# Tuning a nanobody against PhnH

The target was PhnH, a phosphonate C-P lyase system protein from Alphaproteobacteria.

Target sequence: MDIGLDGGFADPVLQAQGSFRAIMDALANPGTPRQLVTPPSLHSSLPPGLASILLTLADHDTGLWLDDTLRADAGVLDFVNFHTGAGVVQEPGRAVFAFATGAAHLPRLDQFNLGTQEYPDRSTTIVLAVPALTGGERLITRGPGIKGHGHISPIGLLRDFVAQWSANRDLFPRGIDLLLVADGEVMGLPRSTRIEEGH

Starting nanobody: QVKLEESGGGLVQAGGSLRLSCAASGRTSSIILMGWFRQTPGKERELVAAIHWSRGLKHYADSVKGRFTISRDNAKSTVYLQMNSLKPEDTAVYYCAALLRSPSQLYWGPGTQVTVSS

Predicted starting complex, target first:
């Protein structure tokens, strides 16, 4: 063990207890950014915020879909295997969690596992890295965990996002959920959240 | 899908203790995290404590660290919150919450009132 490393071990990400808080708070209060705890020395092409969420949520029973950038990086595949034991799946429709480094690398939402009427909770949660959680076009949010209405303005959402999200909402209780990640923050958009164009 | 049922709330004097329980039923094998939130009127629900279901890692809010202990009994699909050295500011409705492997949304219990009198 290297005594000269401040709080550092080979697996500092496994001790990011603050990420439990951030993820649960983000899901309890949709549309509100929450600060993740990320390791300071991660050197893979996996963004630290995505790594933090992956380590918190994934395990050996979890099928992961990774975008083309992540899938092509052997360091990412080694990280996933070593820390979670999760299997990587080729088809979006088989994913429990999907990780994408940008919206350009993400298929349409309806290509993922939407669940069934019997098992709507057997569906995909998408974890999408975006340039920023604020500063984009204003969207109006409503639903559980939101008092009255709220607003979000992420930059870098999927093409035709509002229409895609509306279609996803129409599947309720089936559908997918979305976590947006930027600069070490996470914002939760569960399938129960209504999202509309501003104005 | 999971159903959560809390018990153990009530009225207690400052400095006292209570133990909350939350029993989960349904697809409990899909649980990743369980925890306790609390809410006072007019405020957001705040996370009090959480436990990783399979690995046992625990998190506590700063306001309760050292006074509250979260634990689990995987065989009974139950999570516990031992609340010691209770203060009037701990008065709130306490909600059990579970995060399943999918979807990434919280399942909630109906809540149990904890009232700490001075």

Every structure and binding effect described here was computed rather than measured.

## CDR2 and the target's F20

The first mutant carried H52V (numbered sequentially, without an antibody scheme), replacing a CDR2 histidine that rested against the target's helical residue F20. It badly underperformed the incumbent, the starting design, in silico. No reliable binding pose emerged, so the reason is an inference: valine may be too short to replace a ring lying against phenylalanine.

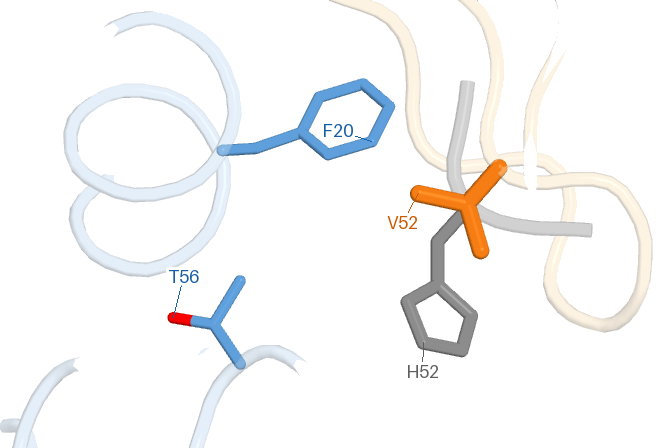
H52V beside target F20 and T56, with the old side chain in gray, the new one in orange and target residues in blue. Throughout, dashed lines are the polar contacts of just the one model drawn; the description keeps to bonds found in a majority of the models.

The next mutant combined A50Y, L100F and S102E. In CDR2, A50 had grazed target M24; in CDR3, L100 had no stable partner, while S102 hydrogen-bonded to the backbone of target D121 and S123. The set was expected to hurt severely, and the complex could not be modelled with confidence. Crowding by tyrosine or repulsion between glutamate and target D121 could be responsible.

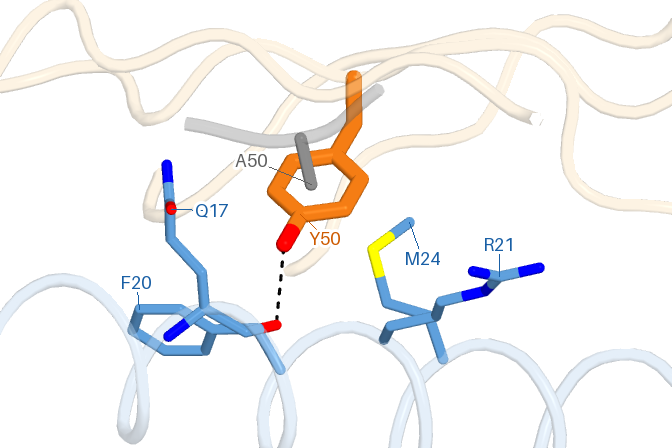
A50Y with target Q17, F20, R21 and M24.

## CDR3 and the target loop around D121

S102R changed only the serine that bonded to this loop's backbone. The mutant underperformed by a wide margin in silico and had no convincing placement on the target. A small hydroxyl side chain can sit close to a backbone, where arginine was probably too long.

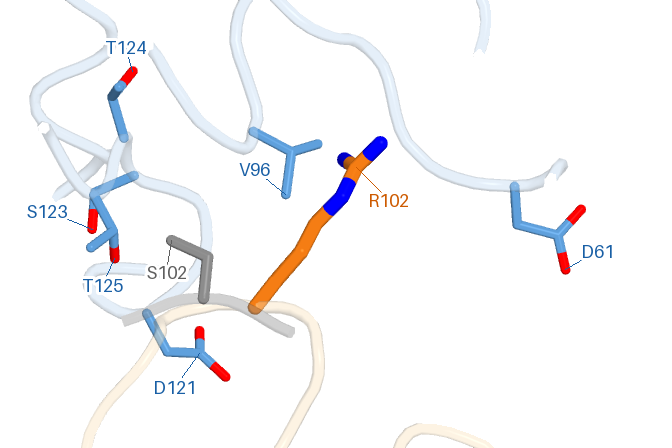
S102R among target D61, V96, D121 and S123.

One position along, P103I replaced a proline lying against target D121 and R191. This was expected to hurt. Isoleucine kept both partners, and binder S102 gained contact with target R122, so the contacts do not explain the result. Proline's rigidity may help shape CDR3.

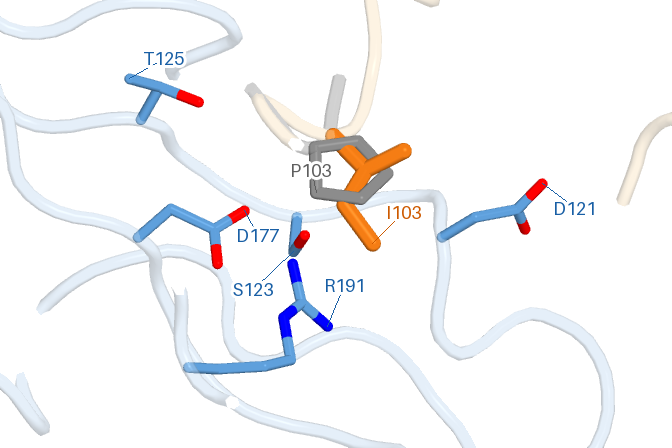
P103I near target D121, D177 and R191.

H52S, K58T and S104I came together. H52 had touched target F20, the backbone of CDR2's K58 had bonded to target Q17, and S104 had hydrogen-bonded to target T125 and D177. In silico, the trio heavily underperformed the incumbent, yielding no trustworthy pose. Losing the histidine ring or the serine hydroxyl could each have mattered.

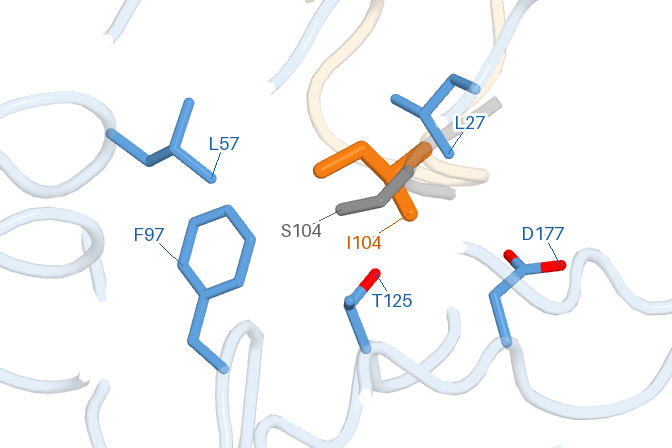
S104I with target L27, F97, T125 and D177.

## Around the target's L55 to D59

R55W exchanged a CDR2 arginine that hydrogen-bonded to the backbone of target L55. The mutant underperformed in silico. Tryptophan only brushed target L55 and A58, and a new bond from binder H59 to the backbone of target Q17 apparently did not compensate. The site may prefer a flexible side chain with a polar tip.

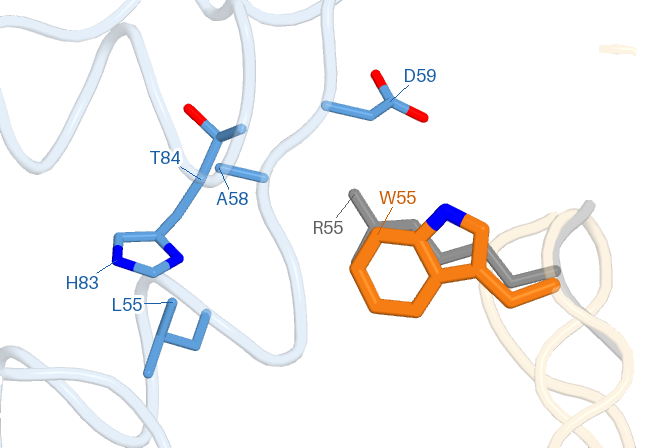
R55W beside target L55, A58 and H83.

In CDR3, R101Y replaced an arginine that formed a salt bridge with target D59 and leaned on target V96. The substitution was expected to hurt. Tyrosine hydrogen-bonded to that aspartate and touched target T62 and V96. Elsewhere, binder S104 and Q105 gained contacts, while L106 lost target L27. A neutral hydrogen bond was probably a poor trade for a charge pair.

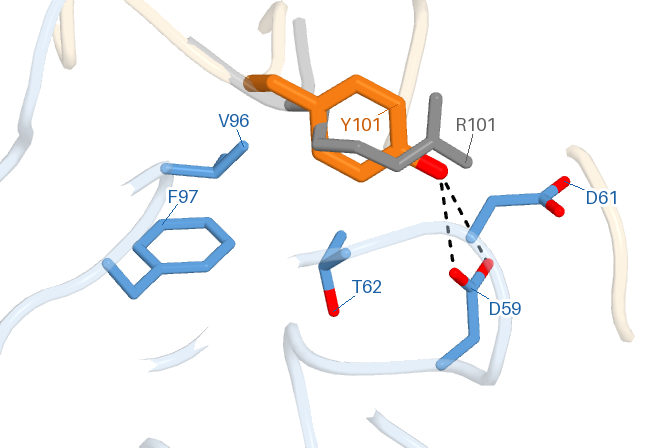
R101Y with target D59, T62 and V96.

R55H returned to the arginine that reached the backbone of target L55. Compared with the incumbent, it underperformed in silico. Histidine made no lasting target contact, suggesting that polarity without arginine's reach or charge was insufficient.

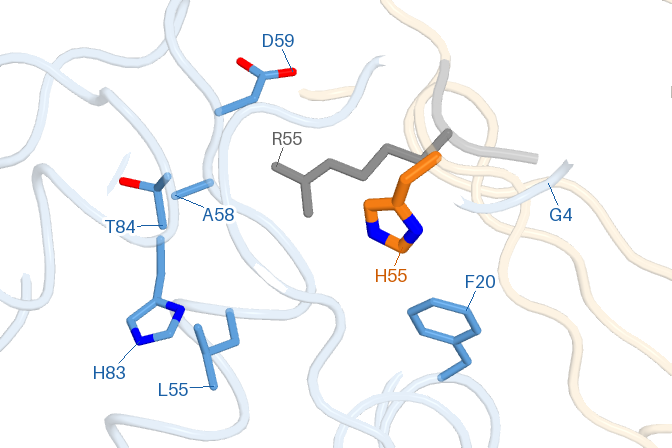
R55H near target L55, A58, D59 and H83.

## The CDRs across the helical face

Another mutant joined H52S and G56P in CDR2 with Q105K in CDR3. H52 had rested on target F20, G56 had no regular partner, and Q105 had skimmed target L27, D177 and P190 to S192. The combination was expected to hurt greatly. No dependable pose was found; the missing ring or a proline-distorted loop might explain that, but neither was isolated here.

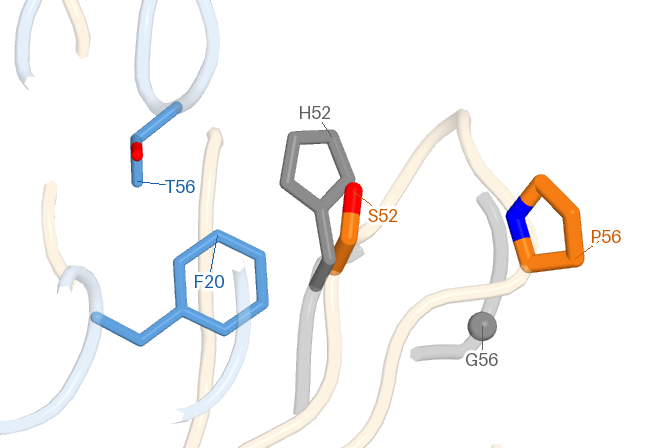
H52S and G56P with target F20 and T56.

G35D, R101H and P103Y altered a CDR1 glycine just touching target M24, the arginine paired with target D59, and the proline against target D121 and R191. This mutant underperformed drastically in silico, and its placement was uncertain. Possible causes include a charge beside hydrophobic methionine, a lost salt bridge and a loosened CDR3.

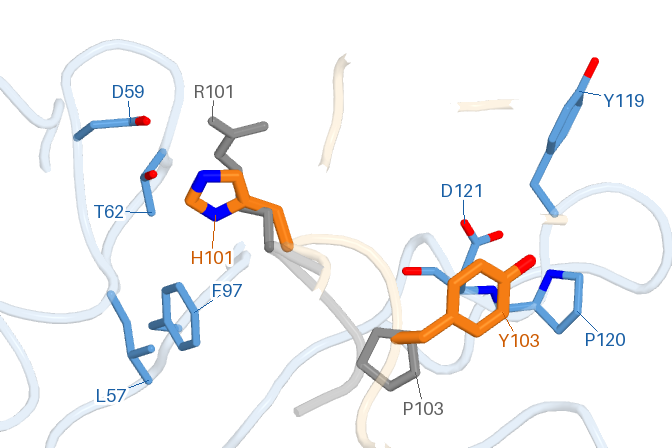
R101H and P103Y, laid onto the earlier design's pose, near target D59, T62, Y119 and D121.

I32Q swapped a CDR1 isoleucine that nestled against target L57. It was expected to hurt. Glutamine hydrogen-bonded to that leucine's backbone instead, which suggests that hydrophobic packing was worth more here than a polar bond.

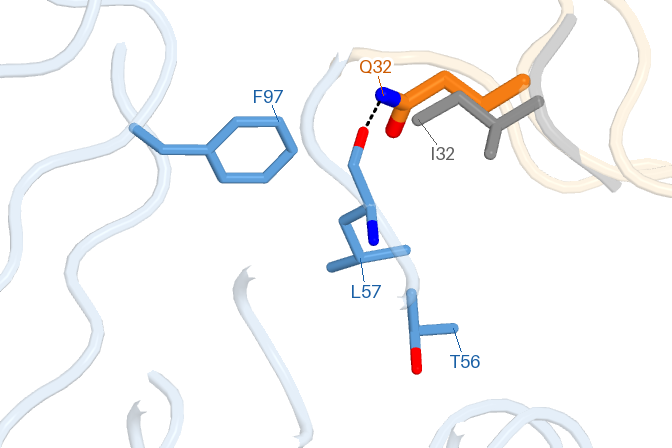
I32Q beside target T56, L57 and F97.

## The target helix bearing F20 and R21

L33M, H52W and H59V all changed residues touching target F20; CDR1's L33 also met target M24, and CDR2's H59 met target R21. The mutant fell far short of the incumbent in silico. Methionine kept its partners, valine retained only F20, and tryptophan moved to target L57 and F97. The pose shifted, and binder Q1 and R27 lost their bonds to target D121. Tryptophan's bulk may have displaced the nanobody, though the other substitutions could have contributed.

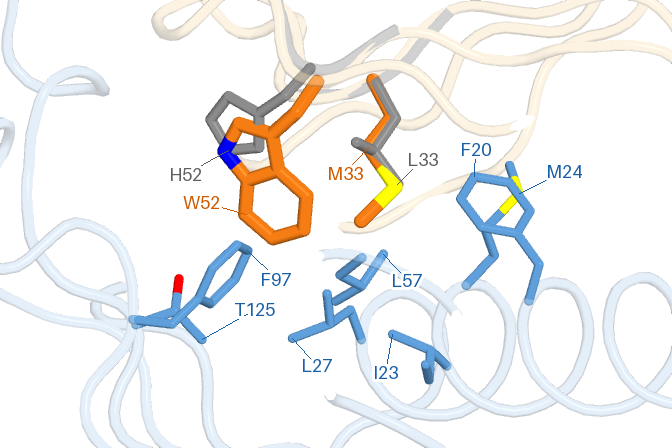
L33M and H52W, with the old binder laid onto the new pose, near target F20, M24, L57 and F97.

H59E alone replaced the histidine lying against target F20 and R21. It strongly outperformed the starting design in silico and became the incumbent. Glutamate kept both partners and added target G18, while binder S104 gained packing against target D177 and lost a backbone hydrogen bond to target T125. A negative charge probably suited the positive R21, although no salt bridge was modelled.

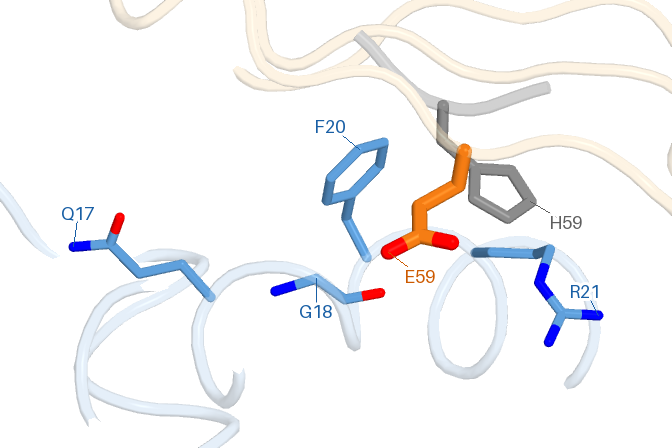
H59E with target Q17, G18, F20 and R21.

## The polar contacts of CDR2 and CDR3

With H59E carried forward, S102R again replaced the serine bonded to target D121 and S123. It was expected to hurt substantially. Arginine lay against target V96 and R122 without those hydrogen bonds, consistent with a site that needs a compact side chain.

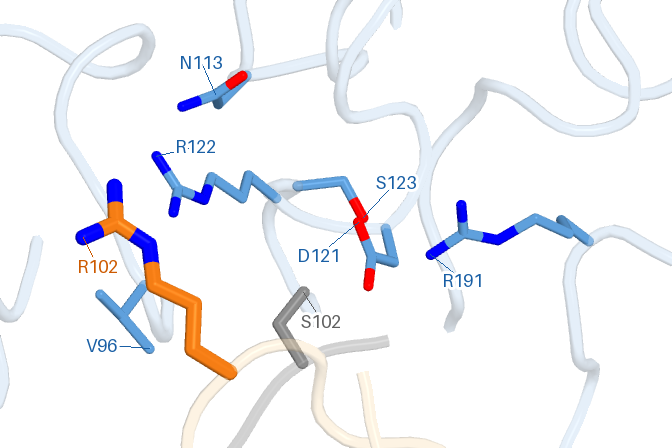
S102R among target V96, D121, R122 and S123.

R55V removed an arginine that, in this incumbent, touched target Q17 as well as bonding to the backbone of target L55. In silico, the mutant underperformed sharply. Valine held no steady contact and, like histidine and tryptophan, probably could not reproduce arginine's long, charged reach.

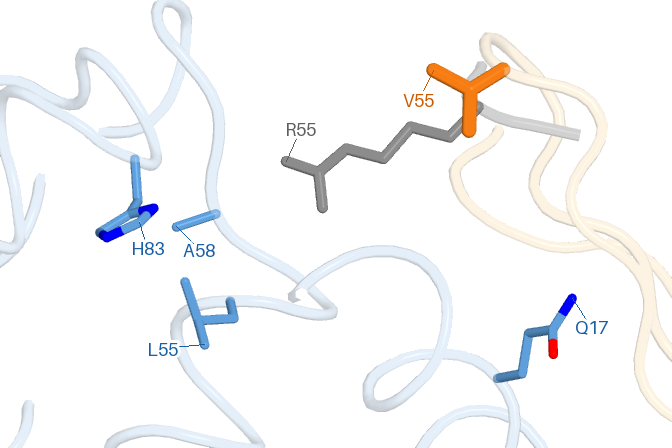
R55V near target Q17, L55, A58 and H83.

K58F, L99I and R101H changed a lysine now grazing target F20, a CDR3 leucine against target L27, and the arginine paired with target D59. Together they were expected to hurt a great deal. Phenylalanine still only grazed F20, isoleucine switched to target M24, and histidine touched target T62 and hydrogen-bonded to the aspartate. Losing the salt bridge is a plausible contributor, given the R101Y result.

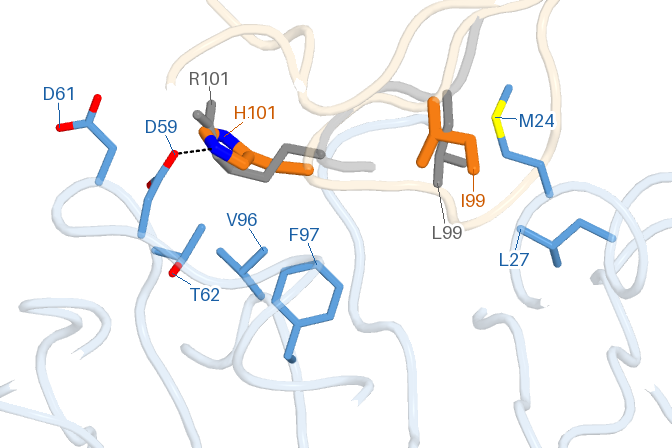
R101H and L99I with target M24, L27, D59 and T62.

I51L, E59D and S102T altered a CDR2 isoleucine lightly touching target F20, the glutamate against target G18, F20 and R21, and the serine bonded to target D121 and S123. The mutant outperformed the incumbent in silico and replaced it. Leucine remained marginal, and aspartate kept F20 and R21. Threonine retained the bond to D121's backbone, lost those to S123 and gained packing against target V96. Its extra methyl group may have helped, but no single substitution can take the credit.

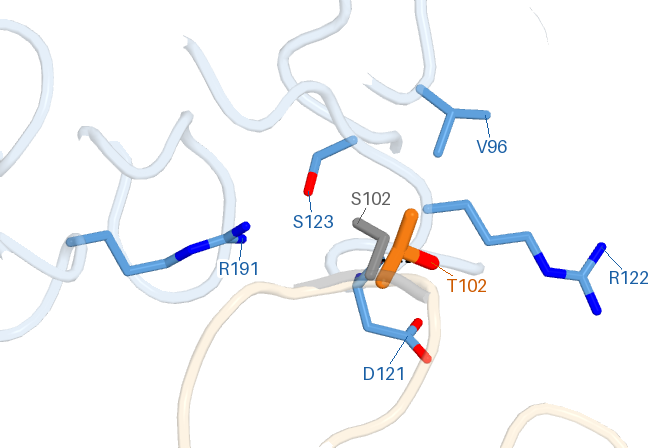
S102T beside target V96, D121 and S123.

## The interface as a whole

The best design carried I51L, H59D and S102T relative to the start, which it far outperformed in silico, with a confidently predicted interface.

Final nanobody: QVKLEESGGGLVQAGGSLRLSCAASGRTSSIILMGWFRQTPGKERELVAALHWSRGLKDYADSVKGRFTISRDNAKSTVYLQMNSLKPEDTAVYYCAALLRTPSQLYWGPGTQVTVSS

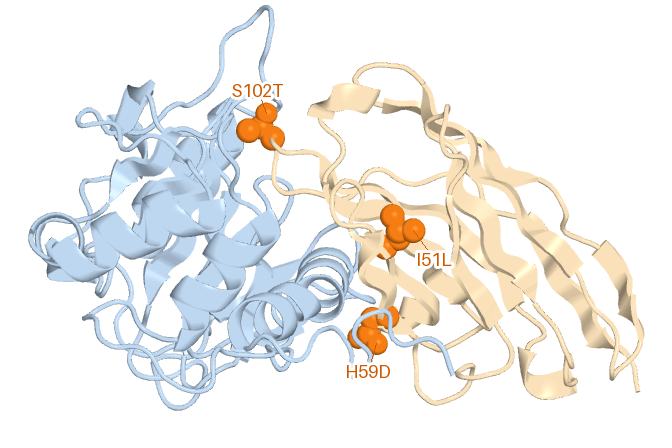
The final complex, with the target in pale blue, the binder in pale orange and the I51L, H59D and S102T side chains as orange spheres.

The predictions favored a binder that covers the target's F20, M24, L27 and A28 with mostly hydrophobic side chains, here binder L33, F37, L57, L99, L106 and W108. Beside that patch, they preferred histidine at binder position 52 and an acidic residue at 59, facing target R21. Binder position 32 fared better with isoleucine than with polar glutamine.

In CDR3, they favored R101 paired with target D59, a small hydroxyl residue at 102 against the target's D121 loop, and proline at 103. Binder S104 supplied hydrogen bonds but was never changed alone. Arginine at binder position 55 beat every replacement, although the final model showed it against target Q17 without its earlier backbone bond.

The predictions argued against a long side chain at binder position 102, valine at 52, and rings in place of the arginines at 55 and 101. They favored compact side chains near the target's D121 loop and complementary charges beside its R21 and D59.